# Shaping a nanobody against a DUF5697 family protein

Our target was a DUF5697 family protein from Flavonifractor plautii.

Target sequence: MKTRAEIYGNEATDLLRIVTMYPGLCEHQLLCFYPGKEDTTKALLSHLERQGRIFQTDGGGYFLAGQTPKTDHALVRAVWVLLDF

Starting nanobody: QVQLVESGGGLVQAGGSLRLSCAASRSNVTILLVGWYRQAPGKQRELVADITIVGIPFYADSVKGRFTIARDNAKNTAYLQMNSLKPEDTAVYYCNAIINDGGIVNLWGQGTQVTVSS

The two are predicted to dock like this:
């Protein structure tokens, strides 16, 4: 039986994996992975930040805690191409 | 090519303990995020626990207080200590890791069976 906490844990982990795979995406870009679920996705980002698992730079990019906060501009451009498909 | 090497599964009586291991096959990589998922027959795969590169863990509510995840960065290995096992913990356990190996890759282990008998 899945509890509500288990459902949120899977969603938070999926978002954590996206932030880990694609360092430096901003909130708007991350929301594009979850169309129609903007409020939930914002809550998950805040949850991950409160846990100390991710952080957001002054530039708005999200990074896994412990990574150097350097945006890979080629990767960011590739993400925009992927999201247009 | 980097692979995940899993060990530690098996059959145990309820109340018993098992320790799972998940190691990167090469030492010159960095594990960014590693954890275990499990899948019982007829059920969807679910997160059990994971741990970030800075050692911050997360646990599913069903395993909190009974399971402990840890990592040894020098050995590129993660461990899942499973105590007070219940028949409900019976599943195939899969290690998942996101690894920096010159590029970021997402890897899954082959899975290990954990069976908890009454």
């Amino acid at each position: 039986m899945k509890t509500r906490a288990e459902i949120y844990g899977n969603e938070a982990t999926d978002l954590l994996r996206i932030v880990t795979m694609y360092p430096g995406l901003c909130e708007h870009q991350l929301l594009c992975f979850y169309p129609g679920k903007e409020d939930t996705t914002k809550a998950l980002l805040s949850h991950l930040e409160r846990q100390g698992r991710i952080f957001q730079t002054d530039g708005g990019g999200y990074f896994l805690a412990g990574q150097t906060p350097k945006t890979d501009h080629a990767l960011v451009r590739a993400v925009w191409v992927l999201l247009d498909f | 090519q980097v692979q995940l090497v899993e060990s530690g599964g098996g059959l145990v009586q309820a109340g018993g303990s098992l320790r799972l291991s998940c190691a990167a096959s090469r030492s010159n990589v960095t594990i960014l995020l590693v954890g275990w998922y499990r899948q019982a027959p007829g059920k969807q795969r679910e997160l059990v626990a994971d741990i970030t590169i800075v050692g911050i863990p997360f646990y599913a509510d069903s395993v909190k207080g009974r399971f402990t995840i840890a990592r040894d960065n020098a050995k590129n290995t993660a461990y899942l200590q499973m105590n007070s096992l219940k028949p409900e913990d019976t599943a195939v356990y899969y290690c998942n890791a996101i690894i920096n190996d010159g590029g970021i890759v997402n890897l899954w282990g082959q899975g290990t069976q954990v069976t908890v008998s009454s």

Every structure and binding effect here came from a model's predictions, and none was measured in an experiment.

## The CDR2 and CDR3 contacts

We began with I to R at position 53 and P to Q at position 57 of the binder, numbering each chain sequentially. In CDR2, I53 had grazed the target's L64, A65 and G66, and P57 its R53. On this prediction, the pair would make binding far weaker. The model found no reliable placement, leaving no new contacts to explain why.

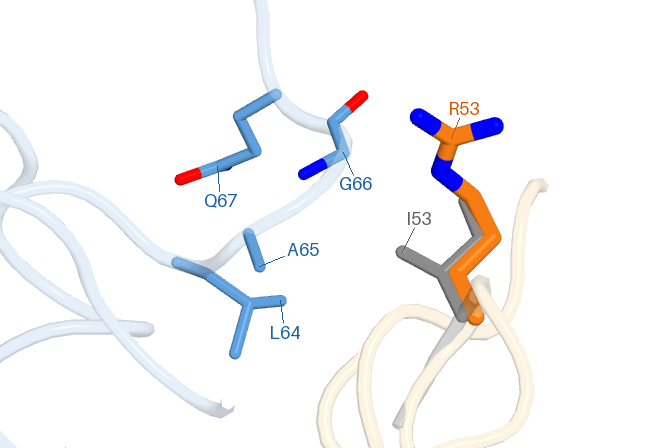
I to R at position 53, overlaid on the earlier pose near target L64 to Q67, with the old side chain gray, the new one orange and target residues blue. The close-ups each come from a single predicted structure, whose polar contacts are dashed; the text goes by what most predictions agree on, which may be fewer bonds.

Next came I to W at position 104 and N to M at position 106, in CDR3. Both original residues rested against target M21, and I104 also met target P23. The prediction was a large regression from the reference, our best design so far. No convincing complex emerged; perhaps tryptophan was too bulky, though either mutation could have been responsible.

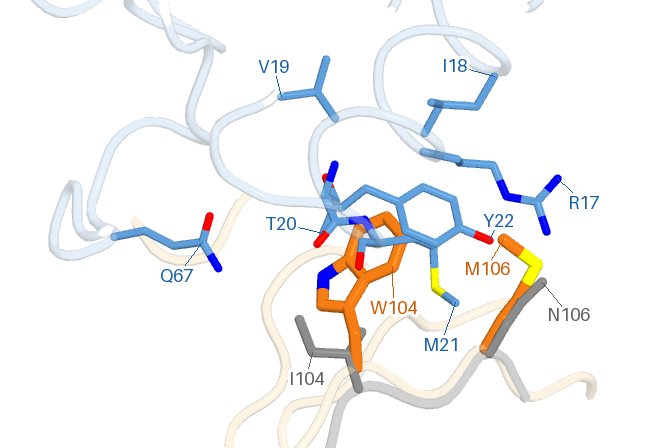
I to W at position 104 and N to M at position 106, overlaid near target R17 to Y22.

Another variant combined F to P at position 58 with N to A at position 106, replacing residues that touched target G9 and M21, respectively. As for this pair, the binder ended up with far worse predicted binding and an uncertain position. Proline may have distorted the CDR2 backbone.

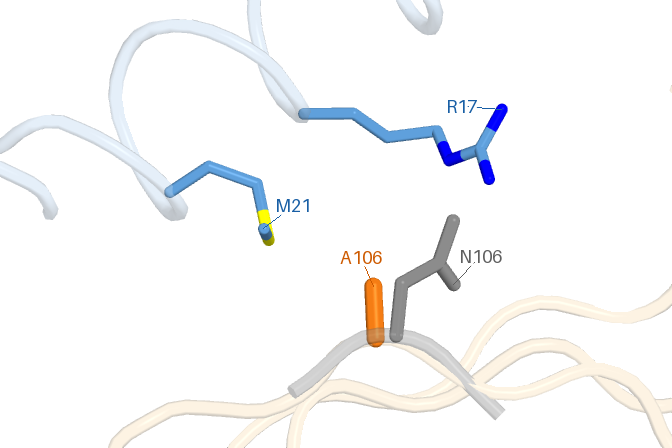
N to A at position 106, overlaid near target R17 and M21.

Then came I to F at position 98, where isoleucine lay against R17, T20 and M21 on a target helix. By this prediction, the mutation would weaken binding greatly. No dependable pose appeared, suggesting that the ring was hard to accommodate in the starting sequence.

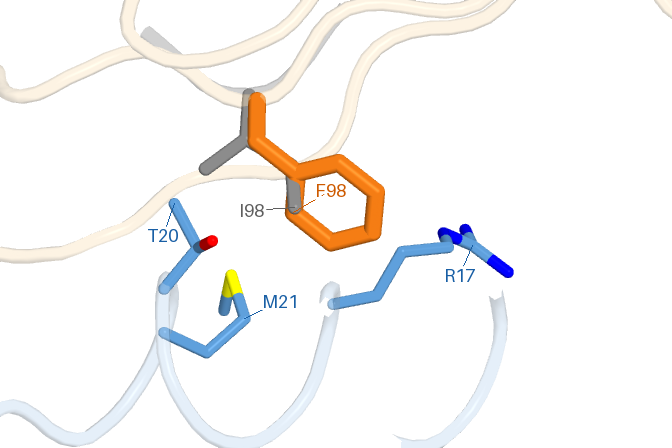
I to F at position 98, overlaid near target R17, T20 and M21.

L to V at position 32 arrived with N to W at position 106. The leucine had touched target T20, and the asparagine target M21. This was a steep predicted step down from the reference, without a trustworthy complex. Valine's shorter reach or tryptophan's bulk might have spoiled the fit.

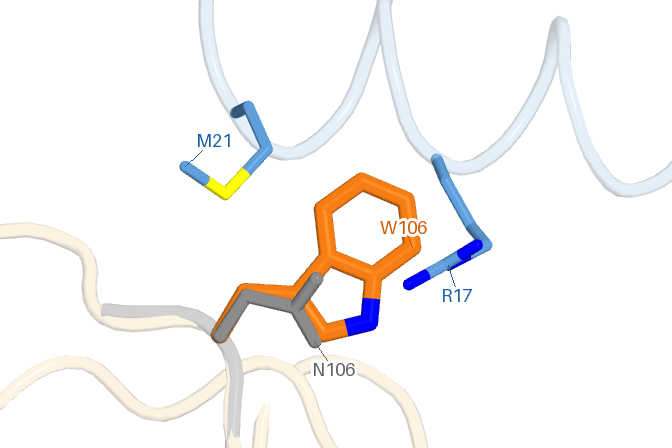
N to W at position 106, overlaid near target R17 and M21.

N to R at position 100 changed a residue with no consistent target contact. With this mutation, modelled binding ended up far worse, and the binder could not be placed reliably. The contacts offered no explanation, and the starting design remained the reference.

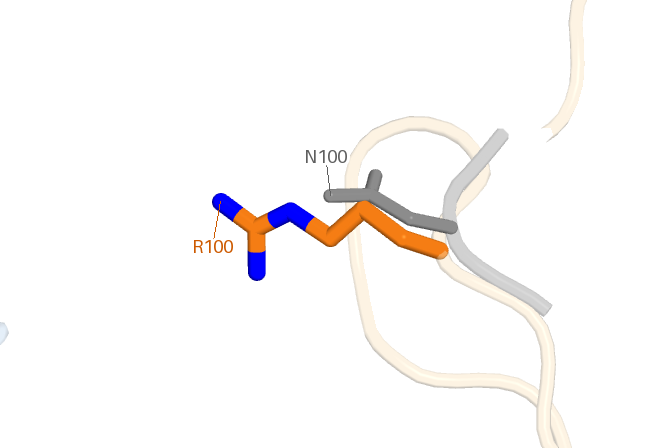
N to R at position 100, overlaid on the earlier pose, with no target residue close enough to draw.

## The target's R17 helix and neighbouring loops

We then saw L to W at position 33, in CDR1, with N to D at position 106. The leucine had sat against target L16 and R17, the asparagine against target M21. On this prediction, the pair would make binding stronger, and it became the reference.

W33 kept both contacts and added target T13, while D106 kept target M21 and formed a salt bridge with target R17. Elsewhere, binder L32 reached target Q67, binder D50 hydrogen-bonded to target T13, and binder V54 eased off target A65. Pairing an acid with arginine plausibly helped, but the two mutations were not separated.

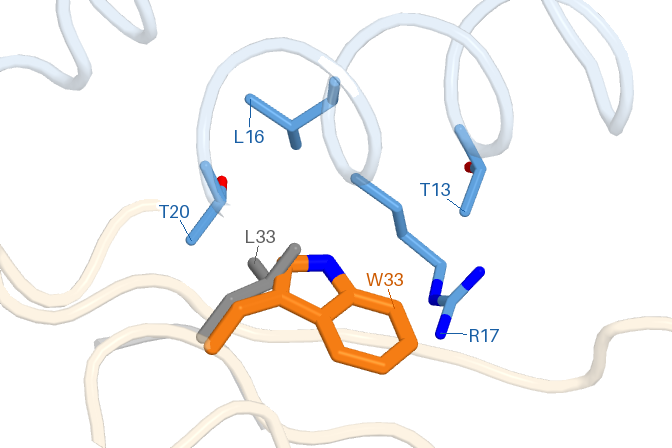
L to W at position 33, beside target T13, L16, R17 and T20.

The following variant carried W to L at position 33 and P to T at position 57. Tryptophan had covered target T13, L16 and R17, while proline brushed target R53. The computed result was a regression from the reference. L33 lost target T13, and T57 still only brushed target R53. Binder D50 also lost its hydrogen bond to target T13, although binder V54 regained target A65. A looser hold on the helix may have been the cost.

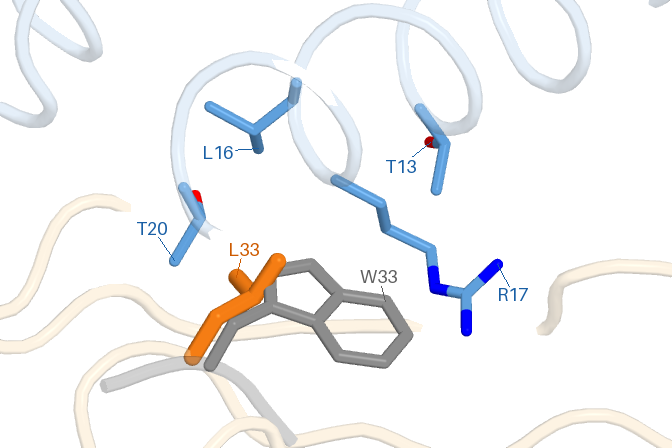
W to L at position 33, beside target T13, L16, R17 and T20.

Three mutations came together: W to Y at position 33, N to T at position 96, and V to I at position 105. W33 lay across that same helix patch, N96 hydrogen-bonded to target R17, and V105 skimmed target M21. As for this trio, predicted binding ended up far worse, with no credible pose. Losing the asparagine's hydrogen bond was one possible cause.

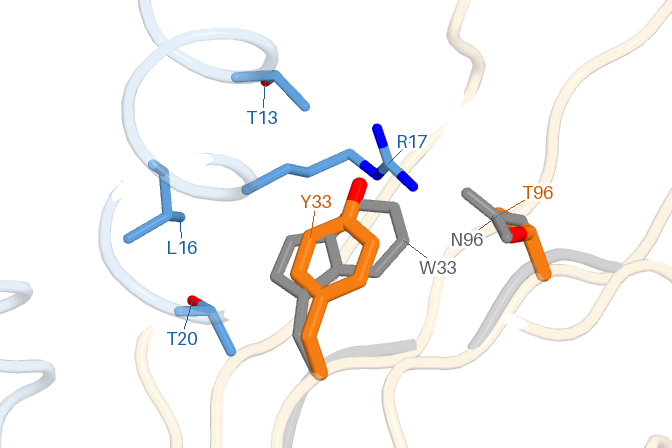
W to Y at position 33 and N to T at position 96, overlaid near target T13, L16, R17 and T20.

V to A at position 54 trimmed a side chain that only grazed target A65 and G66. According to the model, this would strengthen binding, so it was carried forward. A54 touched those residues just as lightly, but binder I53 now settled against target L64 and G66. The smaller side chain probably let its neighbour approach the target loop.

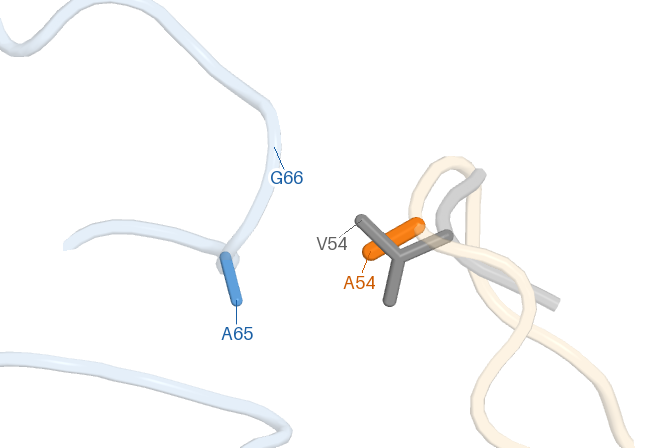
V to A at position 54, beside target A65 and G66.

## Between the helix and the target's Q51 to R53 stretch

Next were W to L at position 33, P to A at position 57, and F to D at position 58. On the target, tryptophan had covered T13, L16 and R17, proline had brushed R53, and phenylalanine had rested on G9. The prediction was an improvement on the reference, and all three were kept.

L33 held target L16 and R17, A57 stayed peripheral, and D58 hydrogen-bonded to target Q51. Binder Y37 and T52 gained contacts with target T13 and R53, respectively, while binder D50 lost its bond to target T13. Since the return to leucine had earlier accompanied a decline, the new polar contact seemed a likelier contributor, though nothing isolated it.

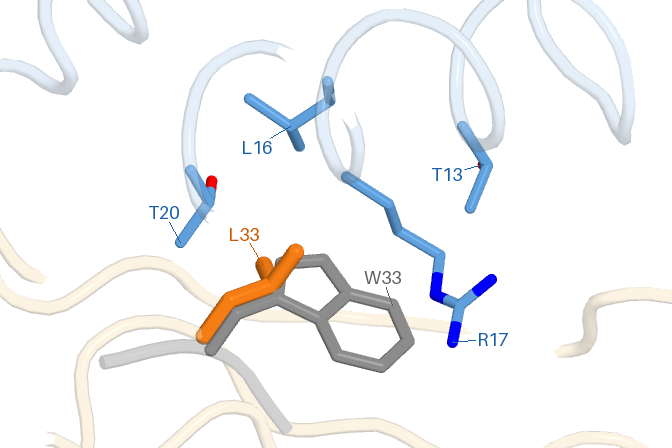
W to L at position 33, beside target T13, L16, R17 and T20.

L to M at position 33 and D to Y at position 58 followed. Leucine had touched target L16 and R17, and aspartate had bonded to target Q51. Here the binder ended up binding far worse in the model. M33 kept leucine's contacts, but Y58 only skimmed target G9 and R53. Binder D50 lost its backbone hydrogen bond to target R53, binder T52 lost its packing there, and binder Y37 left target T13. The bulky tyrosine may have unsettled CDR2.

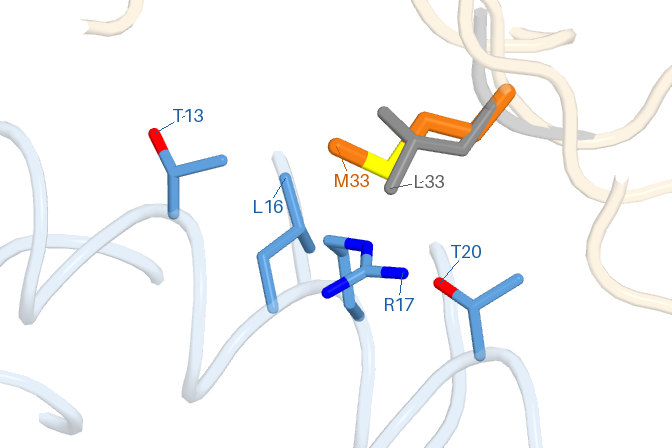
L to M at position 33, beside target T13, L16, R17 and T20.

Another variant joined L to Q at position 33, T to Q at position 52, and N to R at position 96. On the target, leucine had met L16 and R17, threonine had met R53 and L64, and asparagine had bonded to R17. On this prediction, binding would be far weaker. No reliable complex formed, conceivably because the new arginine repelled target R17.

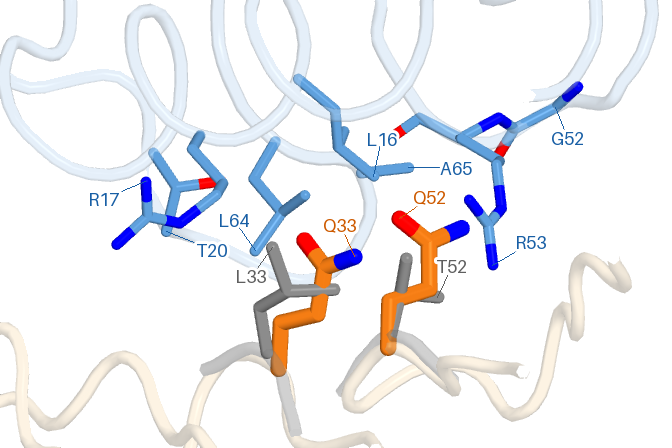
L to Q at position 33 and T to Q at position 52, overlaid near target L16, R17, R53 and L64.

L to Y at position 32 replaced a residue touching target T20 and Q67. The prediction showed little change from the reference, which stayed in place. Y32 kept both contacts and reached target L64, but binder I53 lost that same partner, so the gain and loss may have cancelled.

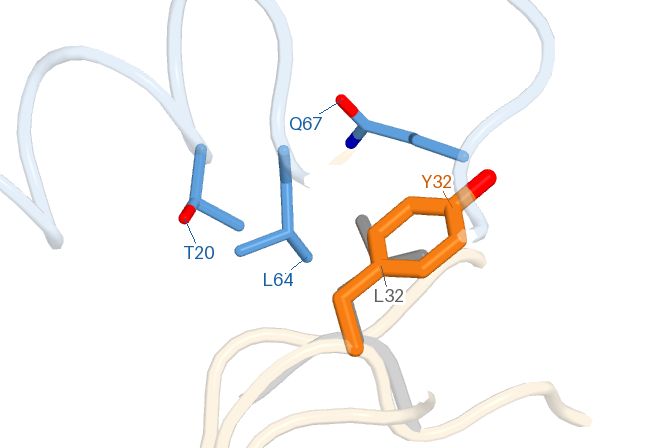
L to Y at position 32, beside target T20, L64 and Q67.

Then came D to L at position 58 and N to K at position 96, where the old residues hydrogen-bonded to target Q51 and R17, respectively. As for these mutations, computed binding ended up far worse. L58 merely grazed target T13, Q51 and R53, K96 scarcely met target R17, and binder L33 lost its packing against that arginine. The missing hydrogen bonds probably mattered: leucine's side chain could not form one, and lysine brought like charges together.

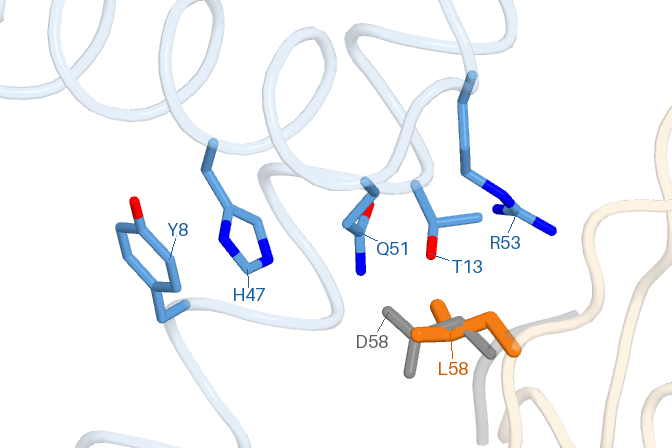
D to L at position 58, with target T13, Q51 and R53 among the residues drawn.

I to V at position 56 was paired with I to F at position 98. I56 had leaned on target R53 and made a backbone hydrogen bond there, while I98 lay against target R17, T20 and M21. On this prediction, the pair would make binding stronger, and it became the reference.

V56 kept its contacts and added target G52, and F98 kept isoleucine's partners. Binder L33 gained target T20 and L64, and binder Y37 traded target T13 for a hydrogen bond to target R17. Binder L47 lost its backbone bond to target N10, and binder D106 left target M21. F98 had fared badly in the starting design, so V56 or the intervening mutations presumably helped accommodate it.

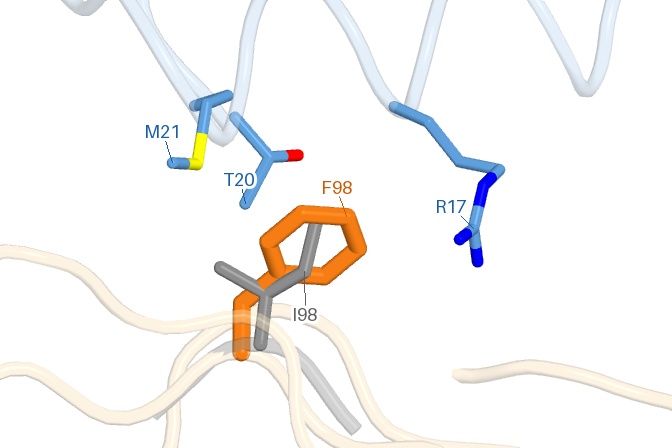
I to F at position 98, beside target R17, T20 and M21.

We then had L to I at position 32, D to G at position 50, and D to S at position 58. L32 had touched target T20, D50 held target R53 through a salt bridge and a backbone hydrogen bond, and D58 engaged target Q51 and R53. The result was a large predicted regression from the reference, without a dependable pose. Removing both acids around that arginine was a plausible cause.

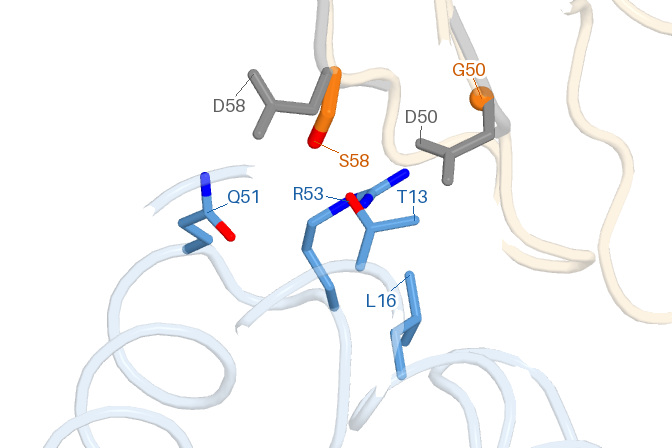
D to S at position 58 and D to G at position 50, overlaid near target T13, L16, Q51 and R53.

## The interface as a whole

The best design overall was the variant that introduced V56 and F98 together, having inherited A54, A57, D58 and D106. It was predicted to bind far better than the start, with a confidently modelled interface.

Final sequence: QVQLVESGGGLVQAGGSLRLSCAASRSNVTILLVGWYRQAPGKQRELVADITIAGVADYADSVKGRFTIARDNAKNTAYLQMNSLKPEDTAVYYCNAFINDGGIVDLWGQGTQVTVSS

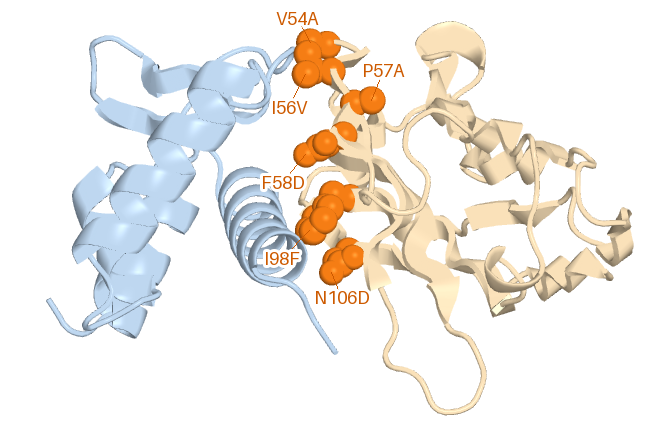
The whole final complex, with the target pale blue, the binder pale orange and side chains that differ from the start as orange spheres.

So what did this target want? The predictions favored acidic and polar partners for two arginines. Target R17 took a salt bridge from binder D106 and hydrogen bonds from binder N96 and Y37. Target R53 paired with binder D50, while binder D58 lay alongside and bonded to target Q51.

Around these, the predictions favored hydrophobic cover from binder L32, L33, F98 and I104 over the target's L16 to P23 stretch, although the value of a large ring at position 33 or 98 depended on the surrounding sequence. In CDR2 they favored compact T52 and V56 against target R53, and a small A54 beside hydrophobic I53, both making backbone hydrogen bonds with target A65.

They disfavored variants that put positive charge at binder position 53, 96 or 100, removed the acids at 50 and 58, or placed nonpolar side chains at 106. Most of those mutations came in combinations, so the predicted penalties could seldom be assigned to one residue.